Shaping a nanobody against ribosomal protein L7Ae/L30e/S12e/Gadd45

The surface this nanobody covers is made of two helical stretches and the loop residues beside them, on the ribosomal protein L7Ae/L30e/S12e/Gadd45 from Bacillota. Every structure and every effect on binding described here is computed rather than measured.

Target sequence: MTQKAYDMLGLAQRAGKLISGEAAVEANLHKGKGKLVILANDASARTKNKFIQLAGLTGVQHIIAGDKMRFGISLGKSPRSVLCITDEGFARRIKELFSSNL

Starting nanobody (VHH): QLQLVESGGGLVQAGGSLRLSCTASGSTYYMGWFRQGPGKEREFVASIRVSDGTTYYVDSVKGRFTISRDNAKNTLYLQMNSLKSEDTAVYYCAAVNADDLSLDIHWGKGTRVTVSS

Backbone model:
Amino acid sequence: MTQKAYDMLGLAQRAGKLISGEAAVEANLHKGKGKLVILANDASARTKNKFIQLAGLTGVQHIIAGDKMRFGISLGKSPRSVLCITDEGFARRIKELFSSNL
Amino acid sequence: QLQLVESGGGLVQAGGSLRLSCTASGSTYYMGWFRQGPGKEREFVASIRVSDGTTYYVDSVKGRFTISRDNAKNTLYLQMNSLKSEDTAVYYCAAVNADDLSLDIHWGKGTRVTVSS
Repeated sequence: MTQKAYDMLGLAQRAGKLISGEAAVEANLHKGKGKLVILANDASARTKNKFIQLAGLTGVQHIIAGDKMRFGISLGKSPRSVLCITDEGFARRIKELFSSNL
Repeated sequence: QLQLVESGGGLVQAGGSLRLSCTASGSTYYMGWFRQGPGKEREFVASIRVSDGTTYYVDSVKGRFTISRDNAKNTLYLQMNSLKSEDTAVYYCAAVNADDLSLDIHWGKGTRVTVSS
């Protein structure tokens, strides 16, 4: 919903604090550096279940927000089902922005 | 091929305790417990990072459940105290293989816990 949230994703990407894509996020969670997993609303149930479970197992919070196409546009990439924020400040702000009803 | 074998489930009255065990056949980076109640999705309960013993819990079990691991036996435990009827579920051991670059989650067959009022 909020364009500010998508703008913040772009900023996090340019700052090197965002990982996108299933393989890359999986590898990042393995290294213990993730702070927030973001799953697109239109990601497949299989993908959502997998990454919700991985986030739990590795001690990382998750949200379901946005959509694959808008994620891709915000990052200058093809559509993305899953993102991981690796910086606590960005993670907190992005979580706040997506939980807004605007 | 990482294999996980759970044990320790059973029937217990509310307020009671159970201890679940899970033995892994290989090296793991993370081990944990998930559960699936009647008509519900499988949900995270607790996990432990093998390298340093850091633990994570879902809020609903904090203070009641304790996850721990015996490195020598490669065995994961879940001590479940002050059990409530909403804890009734099949409990699944889960792990990520230390020797696998992917974080494919390996699952046990599950052990049933029933908490009666």

Residues are numbered sequentially along each chain, not by an antibody scheme. One target stretch presents E26, L29 and H30, and the other runs from Q53 to T58, followed by G59 in a loop. At the start, binder Y29 and L103 meet the first stretch, while binder Y30, F34, F44, S47, Y56, I105 and W107 gather along the second.

1. Binding after Y29A is predicted to be stronger. The binder's tyrosine rests against target H30, whereas alanine makes no lasting contact with the target. The contacts alone do not explain the gain, though the bulky ring may cost more to accommodate than it gives back. The swap is carried forward.

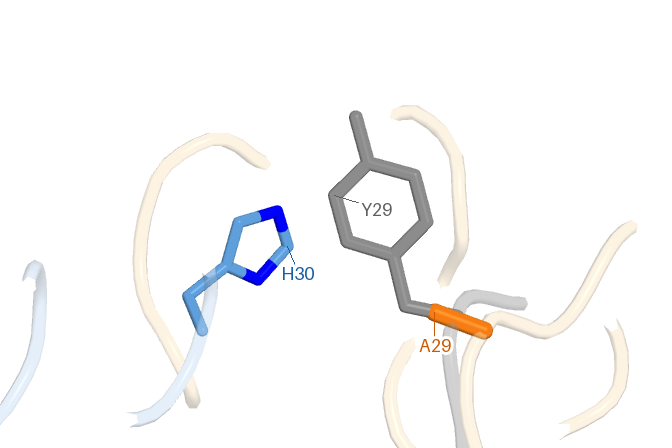
Y29A beside target H30, with the old side chain in gray, the new one in orange and the target in blue. In every panel, a dashed line is a polar contact in that particular model; the discussion ignores those that don't recur across predictions.

2. The V96I variant is predicted to bind the target about as well as the best design so far. Valine only grazes target L57, while the longer isoleucine lies against both H30 and L57, and binder A94 also settles onto L57. The added contact brings no clear benefit, so valine stays.

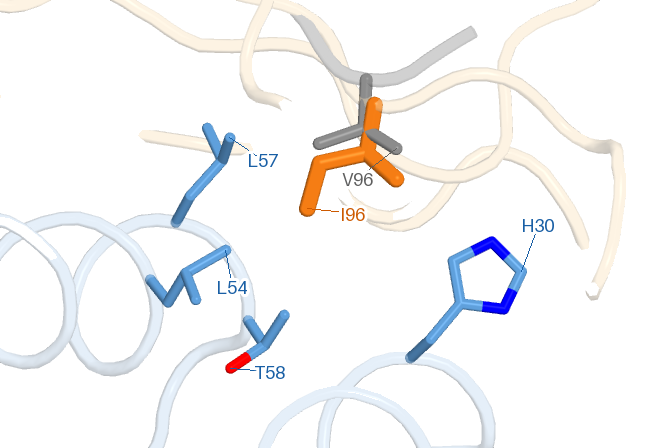
V96I with target H30, L54, L57 and T58.

3. Our model suggests that Y30N/I105F severely hinders recognition of the target. Beforehand, binder Y30 covers target L57 and T58, and binder I105 fits against Q53, L54 and L57. The candidate cannot be placed reliably, so its contacts are unknown. Either losing one ring or crowding in another could be responsible, and both swaps are dropped.

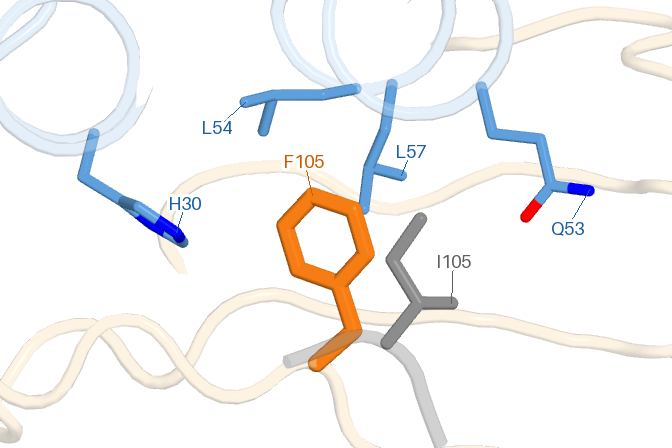
I105F with target H30, Q53, L54 and L57.

4. The I105S variant's predicted engagement with the target fades sharply. Isoleucine spans target Q53, L54 and L57, but the small, polar serine only brushes L57. This suggests that the two leucines need a sizeable nonpolar partner to shield them from water. Isoleucine is retained.

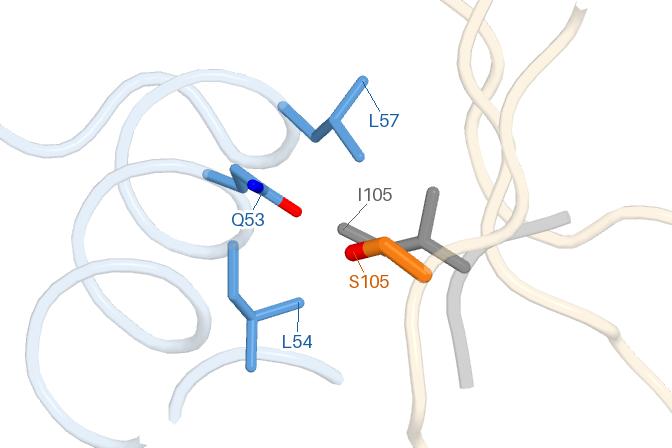
I105S with target Q53, L54 and L57.

5. In predicted binding, the Y56T/A94T variant is impaired. Binder Y56 lies across target T58 and G59, and threonine reaches only G59. At binder position 94, either side chain just skims target L57. The lost cover over T58 is a plausible cause, although the swaps are not tested separately. Neither is kept.

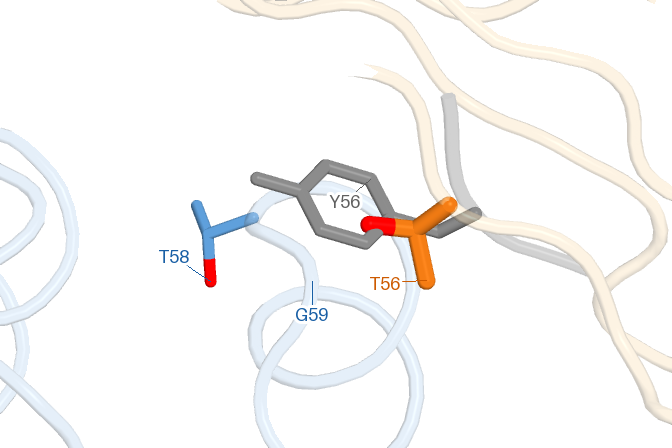
Y56T with target T58 and G59.

6. Binding after G32Q/S47T is computed to be much weaker. In the best design so far, binder S47 sits against target L57 and hydrogen-bonds to the backbone of G56 and L57, while binder G32 lightly touches L57. No dependable arrangement emerges for the candidate. Both swaps add bulk near L57, so crowding is a reasonable guess, and the pair is discarded.

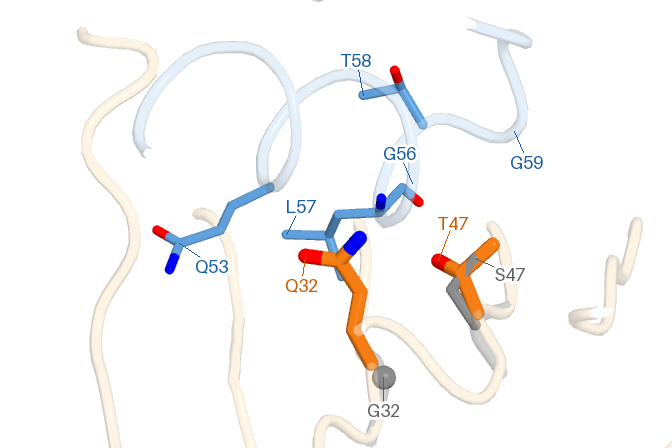
G32Q/S47T laid onto the earlier design's pose, with target Q53, G56, L57, T58 and G59.

7. The L101I variant is expected to bind the target about as well as the best design so far. Neither leucine nor its isomer holds a steady contact with the target from this binder loop position, so moving the branch point probably changes little at the interface. Leucine remains.

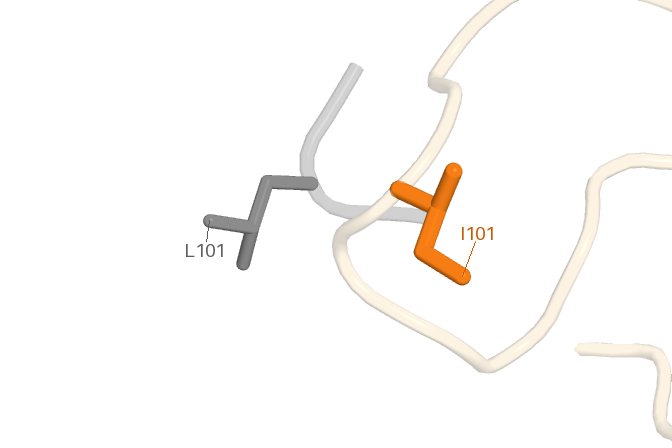
L101I, with the old binder laid onto the new pose and no target residue close enough to draw.

8. Our model suggests that L101P does not appreciably affect recognition of the target. Proline, like leucine, finds no lasting partner on the target. Its ring restricts the backbone, so the result hints that the loop tolerates some stiffening here. The swap is not adopted.

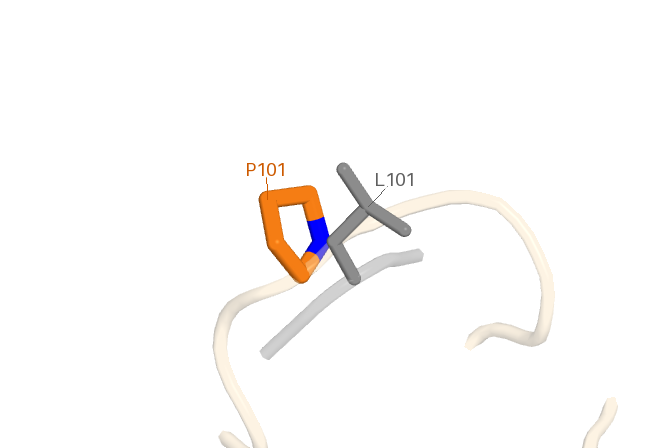
L101P, with no target residue near enough to be shown.

9. The M31Y/S47H variant's modelled engagement with the target falls steeply. Binder M31 makes only glancing contact with target L57, while S47 hydrogen-bonds to the backbone of target G56 and L57. With two rings in their place, the binder has no trustworthy position on the target. Histidine may not fit where serine does, but tyrosine could also disturb the binder's own packing. Both are set aside.

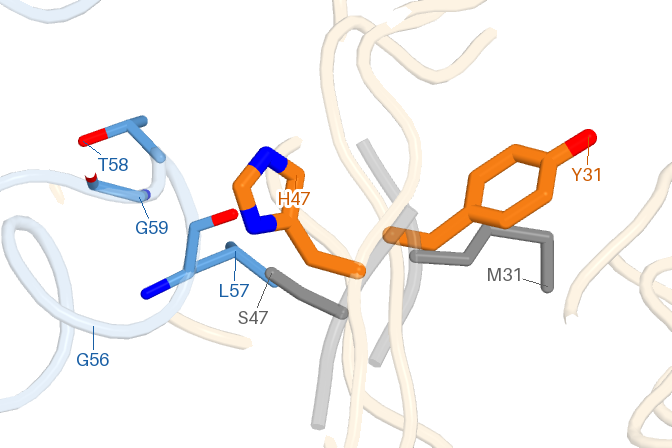
M31Y/S47H with target G56, L57, T58 and G59.

10. Binding-wise, the L103G variant is predicted to be improved. Leucine leans on target E26 and H30, whereas glycine scarcely reaches E26 and L54. Nearby, binder D100 gains a backbone hydrogen bond to target H30. Glycine has no side chain and allows unusual backbone angles, which may let the loop settle more favorably against the helix. This candidate becomes the best design so far.

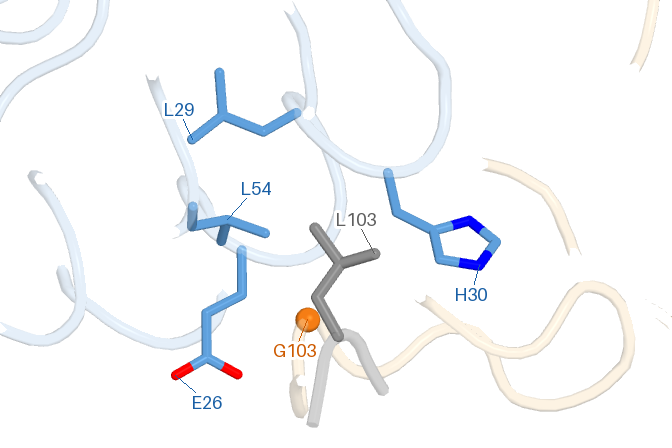
L103G with target E26, L29, H30 and L54.

11. Binding after V96T/D100S is modelled as stronger. Threonine has nearly the shape of valine and keeps its contact with target H30, while adding a hydrogen bond to that residue. Binder position 100 gives up its backbone hydrogen bond to H30, but new backbone hydrogen bonds link binder S102 to H30, and binder G103 and D104 to target E26. The loop seems to find a better polar fit, though neither swap can be credited alone. Both are carried forward.

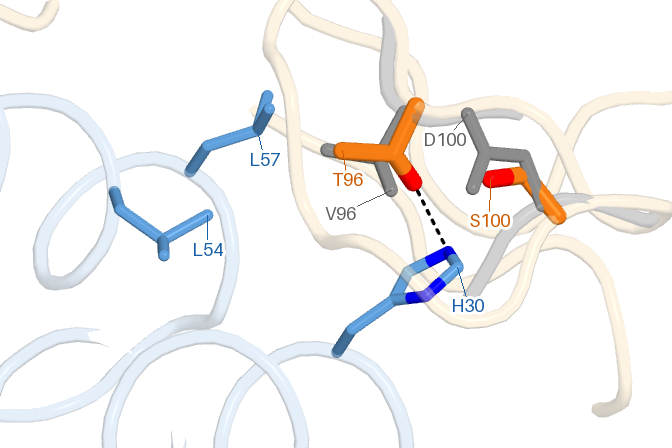
V96T/D100S with target H30, L54 and L57.

12. The T96K variant is predicted to bind the target worse. Lysine forms a salt bridge with target E26 and lies along H30, L54 and L57, and binder Y30 and S47 gain contacts too. However, the threonine's hydrogen bond to H30 disappears, as do backbone hydrogen bonds from binder N97 and S102 to H30 and from binder D104 to E26. The long side chain apparently disrupts a network worth more than the salt bridge, so threonine stays.

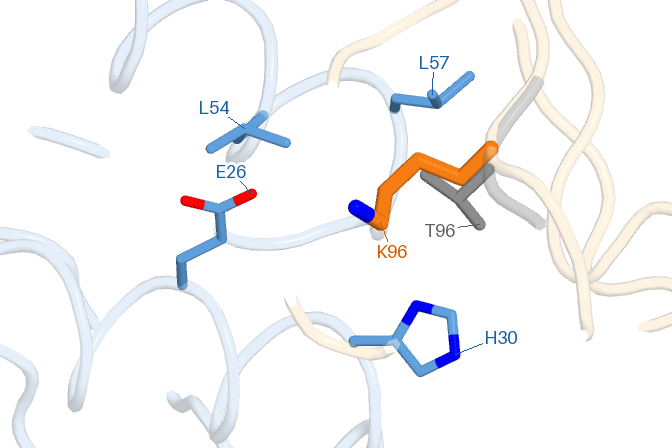
T96K with target E26, H30, L54 and L57.

13. Our model suggests that A29S leaves recognition of the target much as it is. Alanine now grazes target H30, and serine turns this into a hydrogen bond, with binder Y30 also coming to rest on H30. The new bond may only repay the cost of taking the hydroxyl out of water. Alanine is kept.

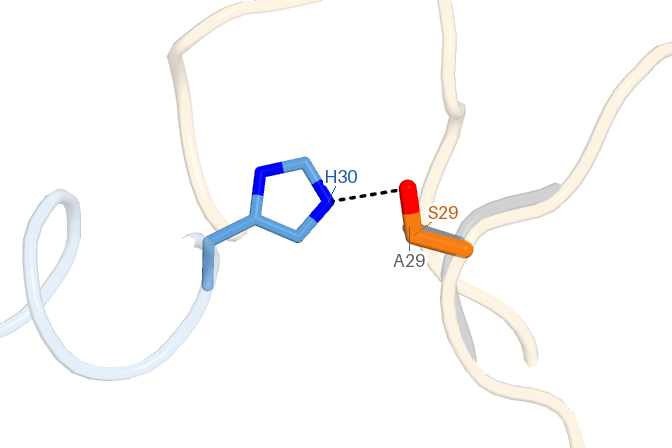
A29S with target H30.

14. The L101P variant's computed engagement with the target remains steady, this time in the loop carrying T96, S100 and G103. Leucine and proline each just brush target A27 and H30, so binder position 101 still appears peripheral. The best design so far stands.

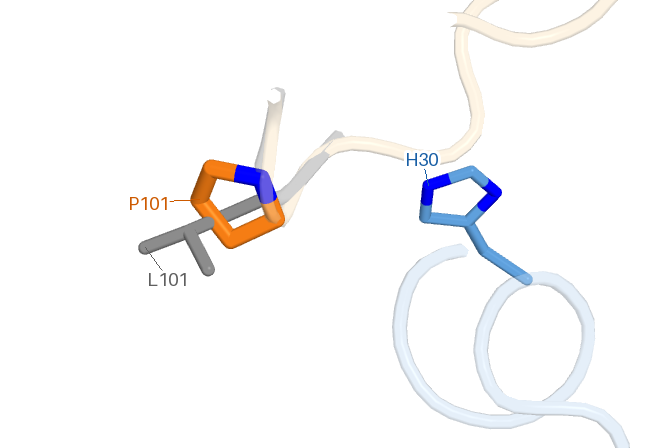
L101P with target H30.

15. In predicted binding, the Y30L variant is badly impaired. The binder's tyrosine covers target L57 and T58, which leucine hardly reaches. The loss spreads, as binder F44 comes off L57 and binder T96 loses both its packing and its hydrogen bond with target H30. The ring may therefore help seat the binder across both stretches. The swap is rejected.

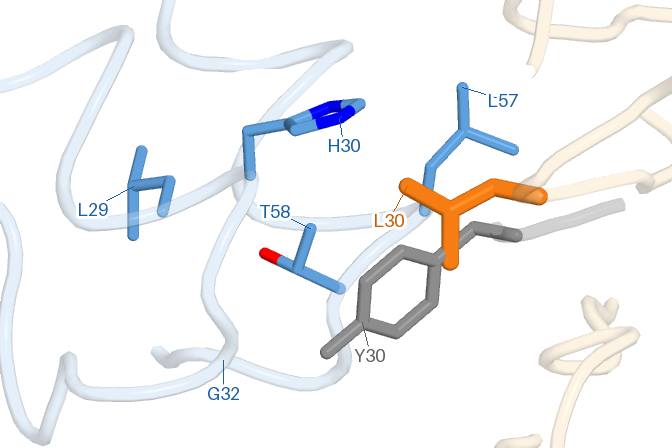
Y30L with target L29, H30, G32, L57 and T58.

16. Binding after S102T/D104N is predicted to be about the same. Binder positions 102 and 104 keep their backbone hydrogen bonds to target H30 and E26, respectively, and asparagine removes a negative charge close to the negative E26. Binder S47 gains a bond to the backbone of target G56, while binder Y56 loses its packing against T58 and T96 its packing against H30. These changes may cancel, and neither swap is taken up.

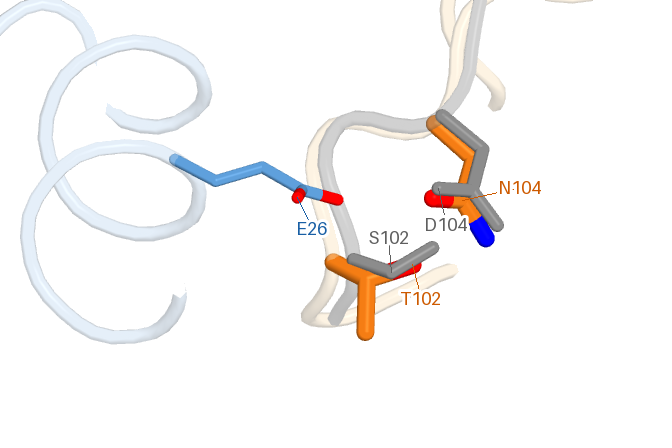
S102T/D104N with target E26.

17. The Y30Q variant is expected to bind the target far worse. Glutamine still lies against target L57 and T58, and hydrogen bonds appear from binder S47 to the target G56 backbone and from binder S102 to target E26. Yet binder T96 loses its hold on target H30, just as with Y30L. A flexible amide can reach the same residues, but seemingly cannot give the support of a broad, rigid ring. Tyrosine stays.

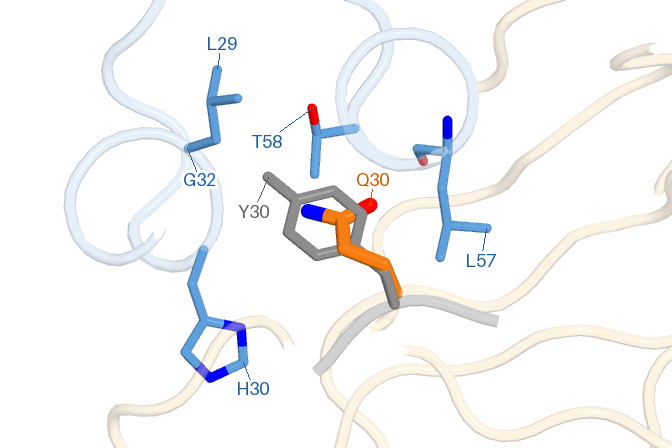
Y30Q with target L29, H30, G32, L57 and T58.

18. Our model suggests that S102T alone has little effect on recognition of the target. Serine and threonine both make the backbone hydrogen bond to target H30, which probably explains why an extra methyl group on the side chain matters so little. Serine is retained.

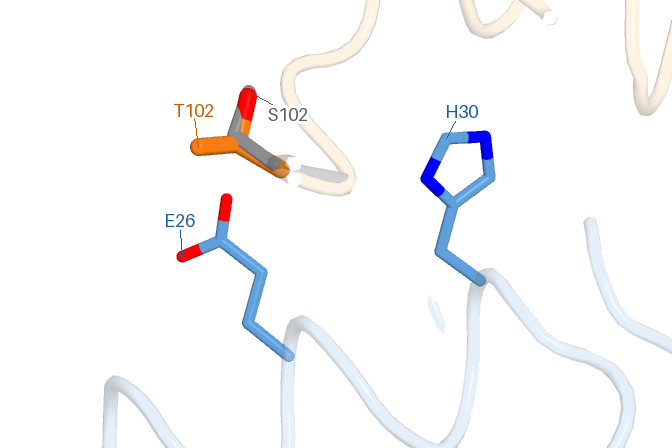
S102T with target E26 and H30.

The best design overall is candidate 11, which carries Y29A/V96T/D100S/L103G. It is predicted to bind far better than the starting nanobody, and its interface is modelled with confidence.

Final sequence: QLQLVESGGGLVQAGGSLRLSCTASGSTAYMGWFRQGPGKEREFVASIRVSDGTTYYVDSVKGRFTISRDNAKNTLYLQMNSLKSEDTAVYYCAATNADSLSGDIHWGKGTRVTVSS

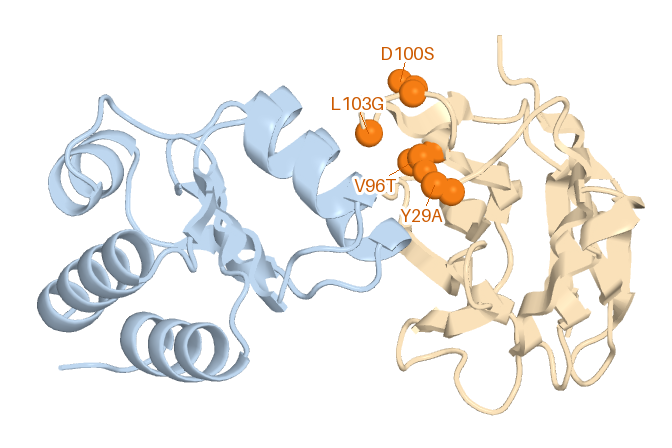
The whole final complex, with the target in pale blue, the binder in pale orange and the side chains that differ from the start as orange spheres.

The predictions favor a binder that surrounds target L57 and its neighbors with aromatic and nonpolar side chains. The clearest preferences are tyrosine at binder position 30, where neither leucine nor glutamine will serve, and isoleucine over serine at 105. Binder F34, F44, Y56 and W107 complete this cover, and the small S47 hydrogen-bonds to the target backbone. The evidence for these is thinner, since positions 47 and 56 change only in paired swaps and the others are never varied.

Facing target E26 and H30, the predictions favor small residues and hydrogen bonds: alanine or serine at binder position 29, glycine at 103, and threonine at 96 together with serine at 100. In that setting, binder N97, S102, G103 and D104 hold the helix through backbone hydrogen bonds, while positions 101 and 102 accept the substitutions tried. The changes to avoid are removing the ring at 30, making 105 small and polar, placing a long lysine at 96 and, less certainly, adding bulk around 31, 32 and 47.